User: The target is a DUF4926 domain-containing protein from Cyanobacteriota: MNFKEYDVVALTEEIQALHKETQQPIRLIPGQVGTILMDFEGRAYLVDFADAHGKTYAMETIPGERLMLLIYEPLLAVA
The starting binder is this nanobody: QVQLQESGGGLVQAGGSLTLSCAVSGLIFSDFLMGWFRQAPGKEREFVAAIDERSDKPYYTDSVKGRFTISRDNAKNTVFLQMNSLKPEDTAVYYCAALPFSSSSSGSPGLSLTYWGQGTQVTVSS

A model of the two together, with the target as the first chain:
Amino acid sequence: MNFKEYDVVALTEEIQALHKETQQPIRLIPGQVGTILMDFEGRAYLVDFADAHGKTYAMETIPGERLMLLIYEPLLAVA
Amino acid sequence: QVQLQESGGGLVQAGGSLTLSCAVSGLIFSDFLMGWFRQAPGKEREFVAAIDERSDKPYYTDSVKGRFTISRDNAKNTVFLQMNSLKPEDTAVYYCAALPFSSSSSGSPGLSLTYWGQGTQVTVSS
Repeated sequence: MNFKEYDVVALTEEIQALHKETQQPIRLIPGQVGTILMDFEGRAYLVDFADAHGKTYAMETIPGERLMLLIYEPLLAVA
Repeated sequence: QVQLQESGGGLVQAGGSLTLSCAVSGLIFSDFLMGWFRQAPGKEREFVAAIDERSDKPYYTDSVKGRFTISRDNAKNTVFLQMNSLKPEDTAVYYCAALPFSSSSSGSPGLSLTYWGQGTQVTVSS
């Protein structure tokens, strides 16, 4: 699975993360939504996890096999 | 005990240069991408640059490409950010970070946490 910068993704597996403000370890679970900030040649991705107000609460490197691309815009049907 | 200590920040005129340093102890460099982030007042922390210790492959955010160079000195466990052609919009607190990047259990992405420094202020006056 190859992701591009600014792709919106969801976790498919649990990870540990460090909460940016509290500095406490937190669990992120399948379904948590993030944005790709960097692709490190497909070996891992820097993912920005933000809350509902757009405030980043964690940034972690995540292997691509623990991510799923989220697609908001429908694809046009090909005739 | 992991420690990341930034230095080299300061006040500089637009068009000037600064070199930031990050002294690192308590971690195994081969397990991490070493990087720099920055946070300007009222903005979220953003990625600036990172370097893969094994290949020396650098990564940069688009706004700094051609102006900033990340490098490191393994003998001194130190990572550097050379900042040239500085602009007022580069004004921020700059943070050193160790991003897990190993395929082994120690420092694996998703299993290990990111480590952060305390930050160093860079102010670019017009």
Numbering each chain sequentially, how does the binder sit?

Advisor: It covers a site made mostly of strands. Binder L33, F47, Y59, L99 and F101 surround target F40, while binder D52 and K57 form salt bridges with target R43 and E41. In CDR3, P109 rests on target A44, T61 and I62, L113 lies along target Q16, A17 and L18, and T114 hydrogen-bonds to target E60. All structures and binding outcomes here are computed, not measured.

User: Is S to Y at position 105, with P to G at 109, harmful or helpful?

Advisor: Harmful, by prediction. In CDR3, Y105 reaches target P63 and R66, but G109 gives up the proline's packing, and its neighbor G110 loses a backbone hydrogen bond to target T61. Glycine may leave the loop too flexible.

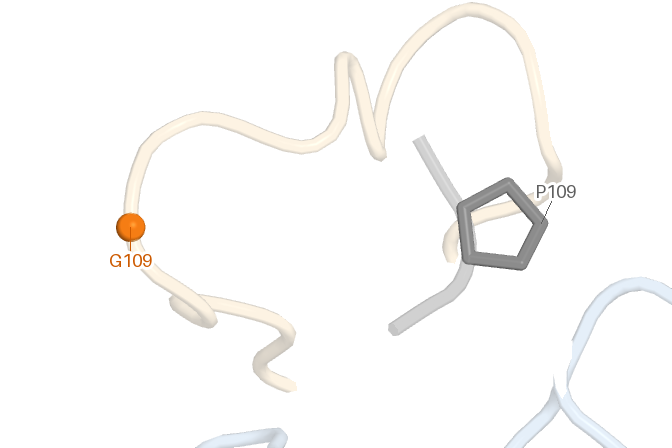
P to G at position 109, the old binder overlaid on the new pose, with old side chains gray, new ones orange and no target residue (blue in the close-ups) near enough to draw. Dashes in these pictures mark polar contacts in a single prediction; the text counts only contacts that most of the models share.

User: Say what K to R at 57, P to S at 109 and T to N at 114 do to the interaction.

Advisor: They are predicted to loosen it greatly, leaving no reliable placement. All three original residues touch the target, so the cause cannot be singled out.

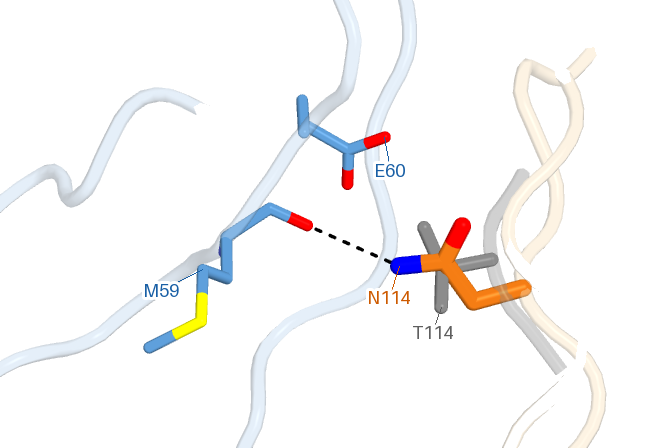
T to N at position 114, with target M59 and E60.

User: Classify Y to W at 59 with F to Y at 101: enhancing, neutral or detrimental?

Advisor: Strongly detrimental in the model, with no dependable pose. Both original rings pack against target F40. Larger ones might crowd it, but neither change is tested alone.

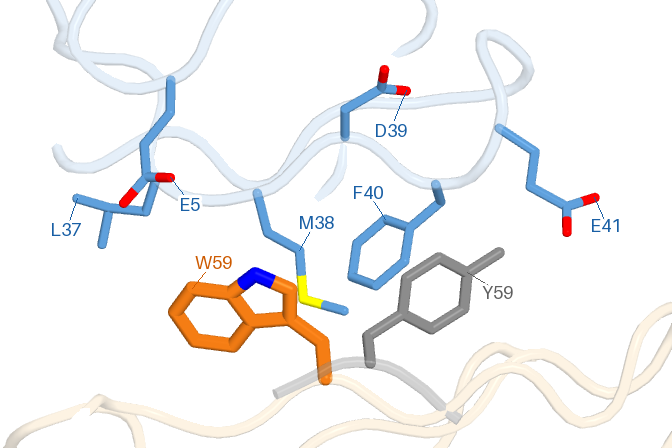
Y to W at position 59, with target M38, D39, F40 and E41.

User: Does P to L at 109, with L to S at 113, reduce the binder's hold?

Advisor: Yes, the predicted hold falls sharply and the pose is uncertain. Leucine lacks proline's rigidity, and serine is probably too small to cover target Q16 to L18.

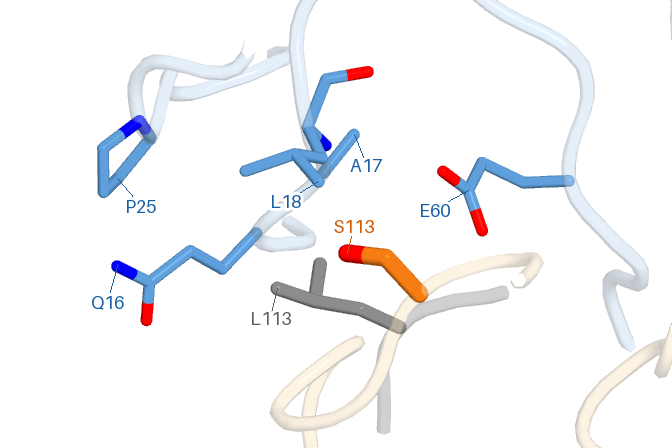
L to S at position 113, with target Q16, A17 and L18.

User: Does D to E at 52, with L to K at 111, help or harm?

Advisor: It is predicted to help, and this mutant becomes the reference. The longer E52 in CDR2 keeps the salt bridge to target R43, while K111 grazes target Q16 instead of R66. CDR3 rearranges: F101 and S112 gain contact with target T61 as L99 and P100 loosen from it. Neither change can take sole credit.

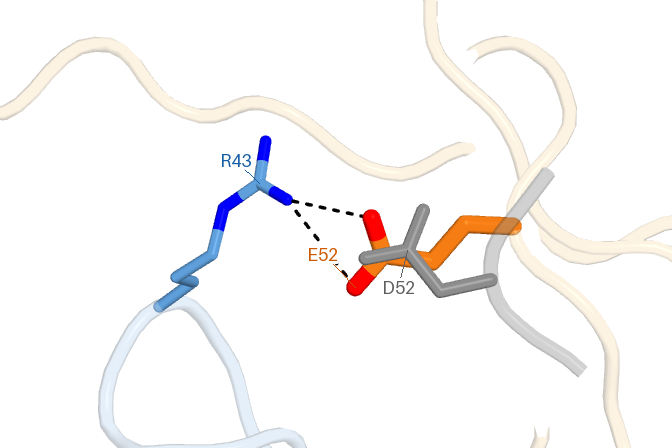
D to E at position 52, with target R43.

User: What do M to L at 34, S to Y at 105 and L to Y at 113 do?

Advisor: They tighten the modelled interaction, and all carry into the new reference. Y113 keeps the packing on target Q16 to L18 and extends it to P25, though a backbone hydrogen bond to target E60 goes. That broader cover is a plausible reason, since L34 makes no lasting contact and Y105 only brushes target I15 and R66.

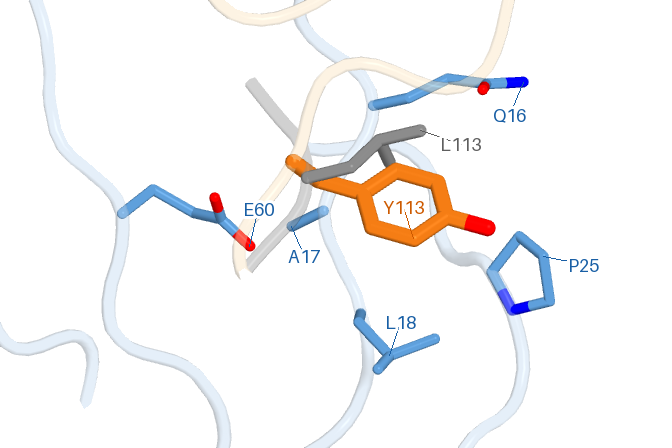
L to Y at position 113, with target Q16, A17, L18 and P25.

User: How would you classify L to A at 33, Y to S at 105 and Y to L at 113?

Advisor: Very detrimental by prediction, with no trustworthy pose. Two changes restore starting residues, giving up the ring that reaches target P25. In CDR1, alanine may be too short to replace L33 against target F40.

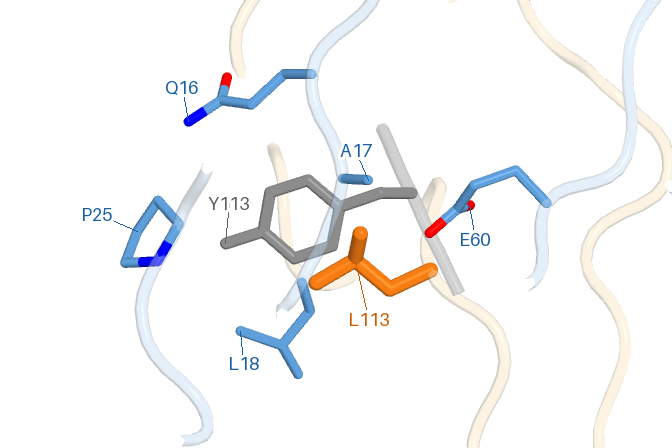
Y to L at position 113, with target Q16, A17, L18 and P25.

User: Do F to N at 101, S to R at 102 and Y to L at 113 weaken the hold?

Advisor: Yes, greatly in the model, which finds no convincing placement. The ring on target R43 and A44 goes along with the ring at 113, and R102 may put a positive charge near target R66.

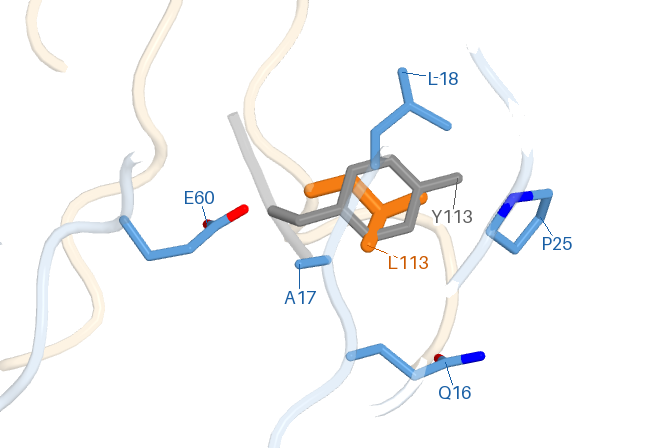
Y to L at position 113, with target Q16, A17, L18, P25 and E60.

User: Are K to R at 57, Y to Q at 59 and L to Q at 99 harmful or helpful?

Advisor: Very harmful, as predicted, and the pose is unresolved. Arginine keeps the charge that pairs with target E41, but polar glutamines replace a ring and a leucine beside target F40, probably stripping its hydrophobic cover.

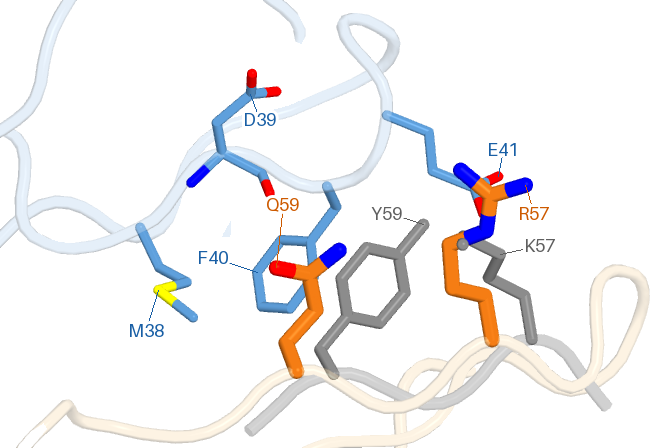
Y to Q at position 59 and K to R at 57, with target M38, D39, F40 and E41.

User: Say what L to G at 33, S to G at 103 and S to W at 104 do.

Advisor: They loosen the predicted interaction greatly, and the binder shifts. W104 takes over S103's hydrogen bond to the backbone of target T61 and packs along T61 to P63. However, binder positions 33 and 47 both lose target F40, which may outweigh that gain.

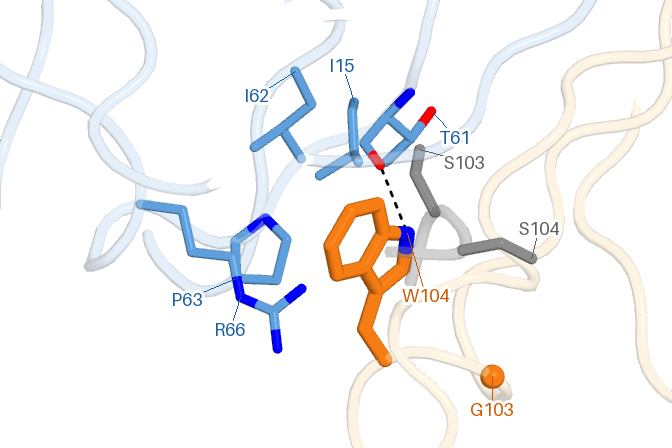
S to W at position 104 and S to G at 103, the old binder overlaid on the new pose, with target I15, T61, I62, P63 and R66.

User: Are L to M at 99, Y to S at 105 and Y to R at 113 enhancing, neutral or detrimental?

Advisor: Strongly detrimental in the prediction. R113 keeps target A17 and L18 but loses Q16 and P25, suggesting that a flat ring suits this patch better. M99 loses a faint contact with target F40, S105 one with target I15, and framework W116 leaves target M59.

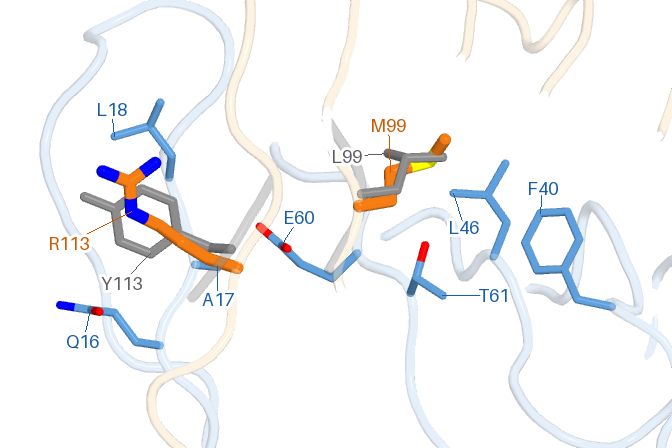
Y to R at position 113 and L to M at 99, with target Q16, A17, L18, F40 and T61.

User: Do Y to S at 59, P to R at 100 and S to D at 102 reduce the hold?

Advisor: Yes, the computed hold is much weaker. S59 in CDR2 still meets target F40 but no longer spans M38 and E41, a likely cost of losing the ring. R100 and D102 only skim the target.

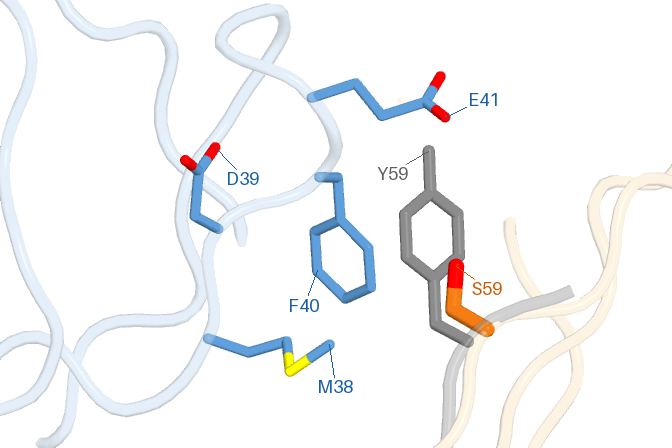
Y to S at position 59, with target M38, F40 and E41.

User: Is L to V at 33, with K to G at 111, helpful or harmful?

Advisor: Harmful in the model. V33 still packs on target F40, now joined by binder A50, and G111 loses only a light touch on target Q16. The contacts do not explain the decline well.

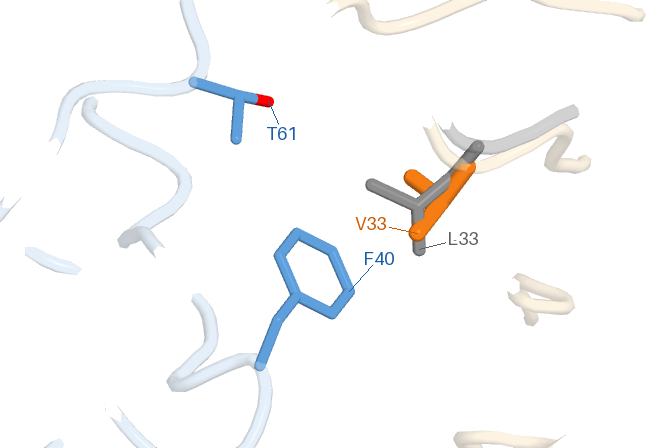
L to V at position 33, with target F40 and T61.

User: What do S to T at 103 and S to H at 106 do to the interaction?

Advisor: Nothing notable; it is predicted to hold, and the reference stays. T103 loses serine's hydrogen bond to target T61, while binder F101 gains packing there, perhaps compensating. Position 106 stays clear of the target.

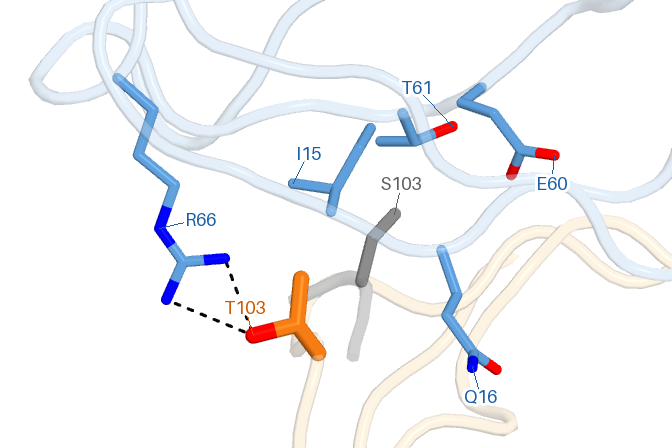
S to T at position 103, with target I15, T61 and R66.

User: Classify F to Y at 101 with Y to S at 105.

Advisor: Enhancing, by prediction, and this mutant is the new reference. The ring at 101 keeps target A44 and trades R43 for T61 and P63, possibly a better seat, while S105 gives up only marginal contacts. Tyrosine at 101 also appears in the earlier mutant with W59, so that loss may reflect the tryptophan or the different background.

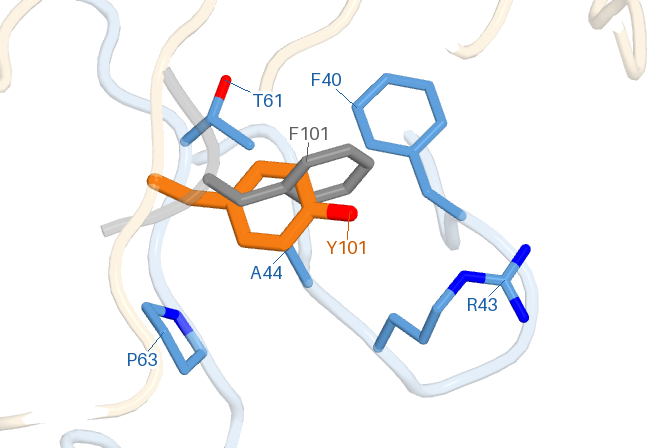
F to Y at position 101, with target R43, A44, T61 and P63.

User: Does E to Y at 52, with Y to F at 101, reduce the hold?

Advisor: Yes, the expected hold is reduced. Uncharged Y52 cannot form the salt bridge to target R43, and F101 swings from target T61 and P63 back toward F40 and R43. Either could matter.

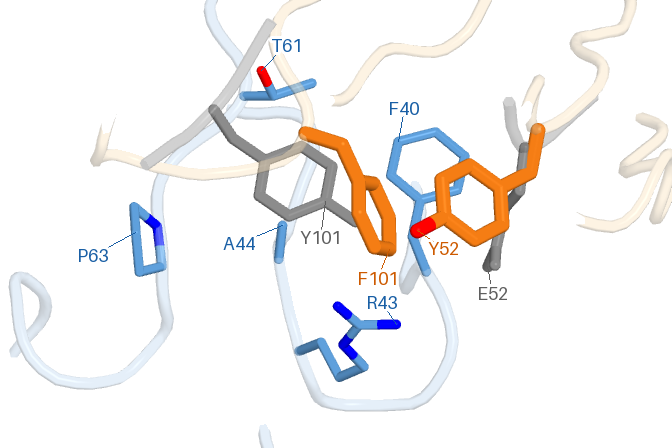
Y to F at position 101 and E to Y at 52, with target F40, R43, A44, T61 and P63.

User: Is A to I at 50, with Y to F at 113, harmful or helpful?

Advisor: Very harmful in the model, with no settled pose. A50 in CDR2 sits just beside target F40, so isoleucine may crowd it. F113 keeps the ring, but the loss of its hydroxyl cannot be judged separately.

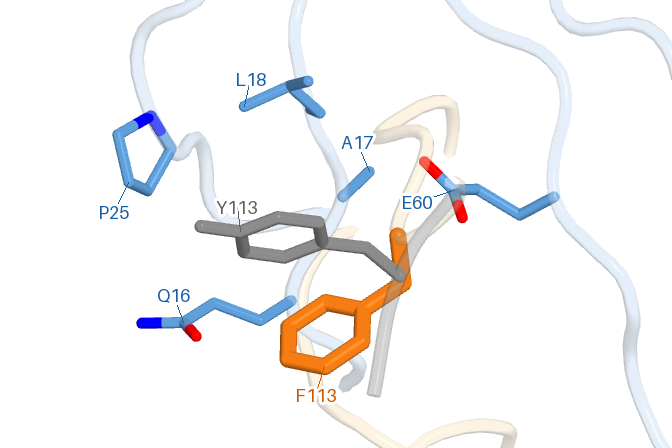
Y to F at position 113, the mutant overlaid on the earlier pose, with target Q16, A17, L18 and P25.

User: Say what L to M at 99 and S to P at 102 do.

Advisor: They loosen the computed interaction greatly. P102 packs on target P63, but Y101 loses that contact and moves toward target R43, so proline may distort the loop. M99 again loses touch with target F40.

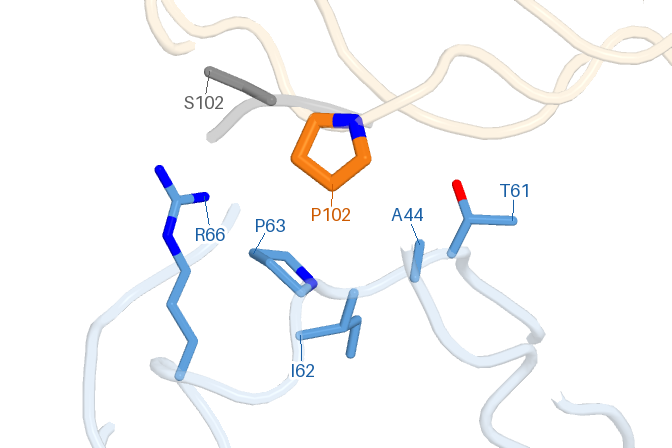
S to P at position 102, with target A44, T61, P63 and R66.

User: How do L to V at 33 and Y to W at 101 classify?

Advisor: Neutral by prediction, so the reference stays. W101 keeps target A44, T61 and P63 and adds R43. V33 still meets target F40, where binder A50 gains contact and F47 loses it.

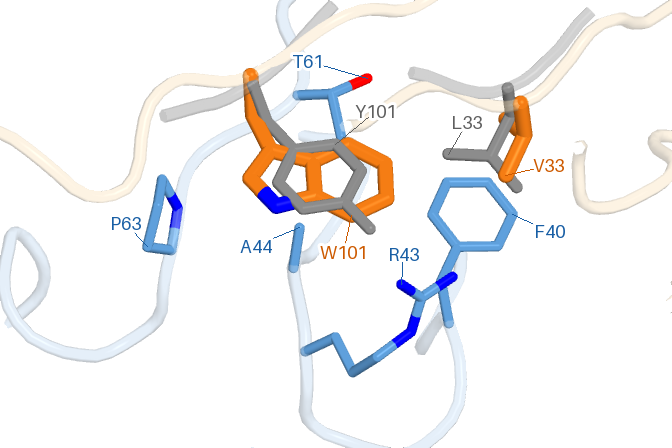
Y to W at position 101 and L to V at 33, with target F40, R43, A44, T61 and P63.

User: Which design is best overall, and what does this target want?

Advisor: The best is the reference carrying L34, E52, Y101, K111 and Y113, with a confidently modelled interface and far better predicted binding than the start: QVQLQESGGGLVQAGGSLTLSCAVSGLIFSDFLLGWFRQAPGKEREFVAAIEERSDKPYYTDSVKGRFTISRDNAKNTVFLQMNSLKPEDTAVYYCAALPYSSSSSGSPGKSYTYWGQGTQVTVSS

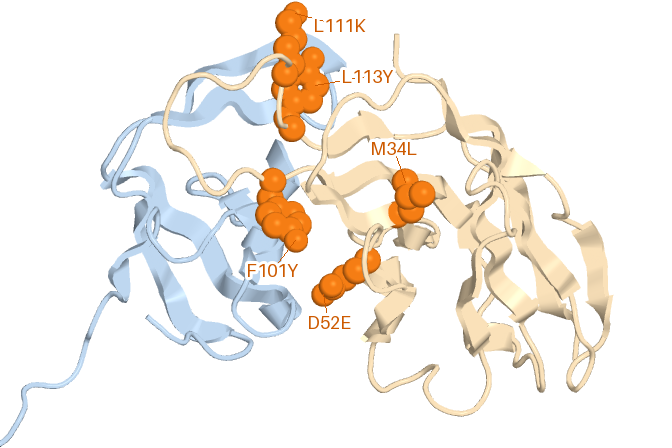
The final complex, target pale blue and binder pale orange, with side chains that differ from the start as orange spheres.

The predictions favor hydrophobic cover for target F40 from binder L33, F47 and Y59, with framework F37 and W116 against target M59. Beside that core, they favor an acid at 52 for target R43 and lysine at 57 for target E41. In CDR3, they favor tyrosine at 101, or possibly tryptophan, over target A44, T61 and P63, tyrosine at 113 along target Q16 to L18 and P25, and T114 hydrogen-bonding to target M59 and E60.

They disfavor mutants with tiny side chains at 33, serine or arginine at 113, added bulk at 50, proline at 102, or any tested replacement of Y59, L99 or P109. Every mutant combines changes, so these preferences are inferences.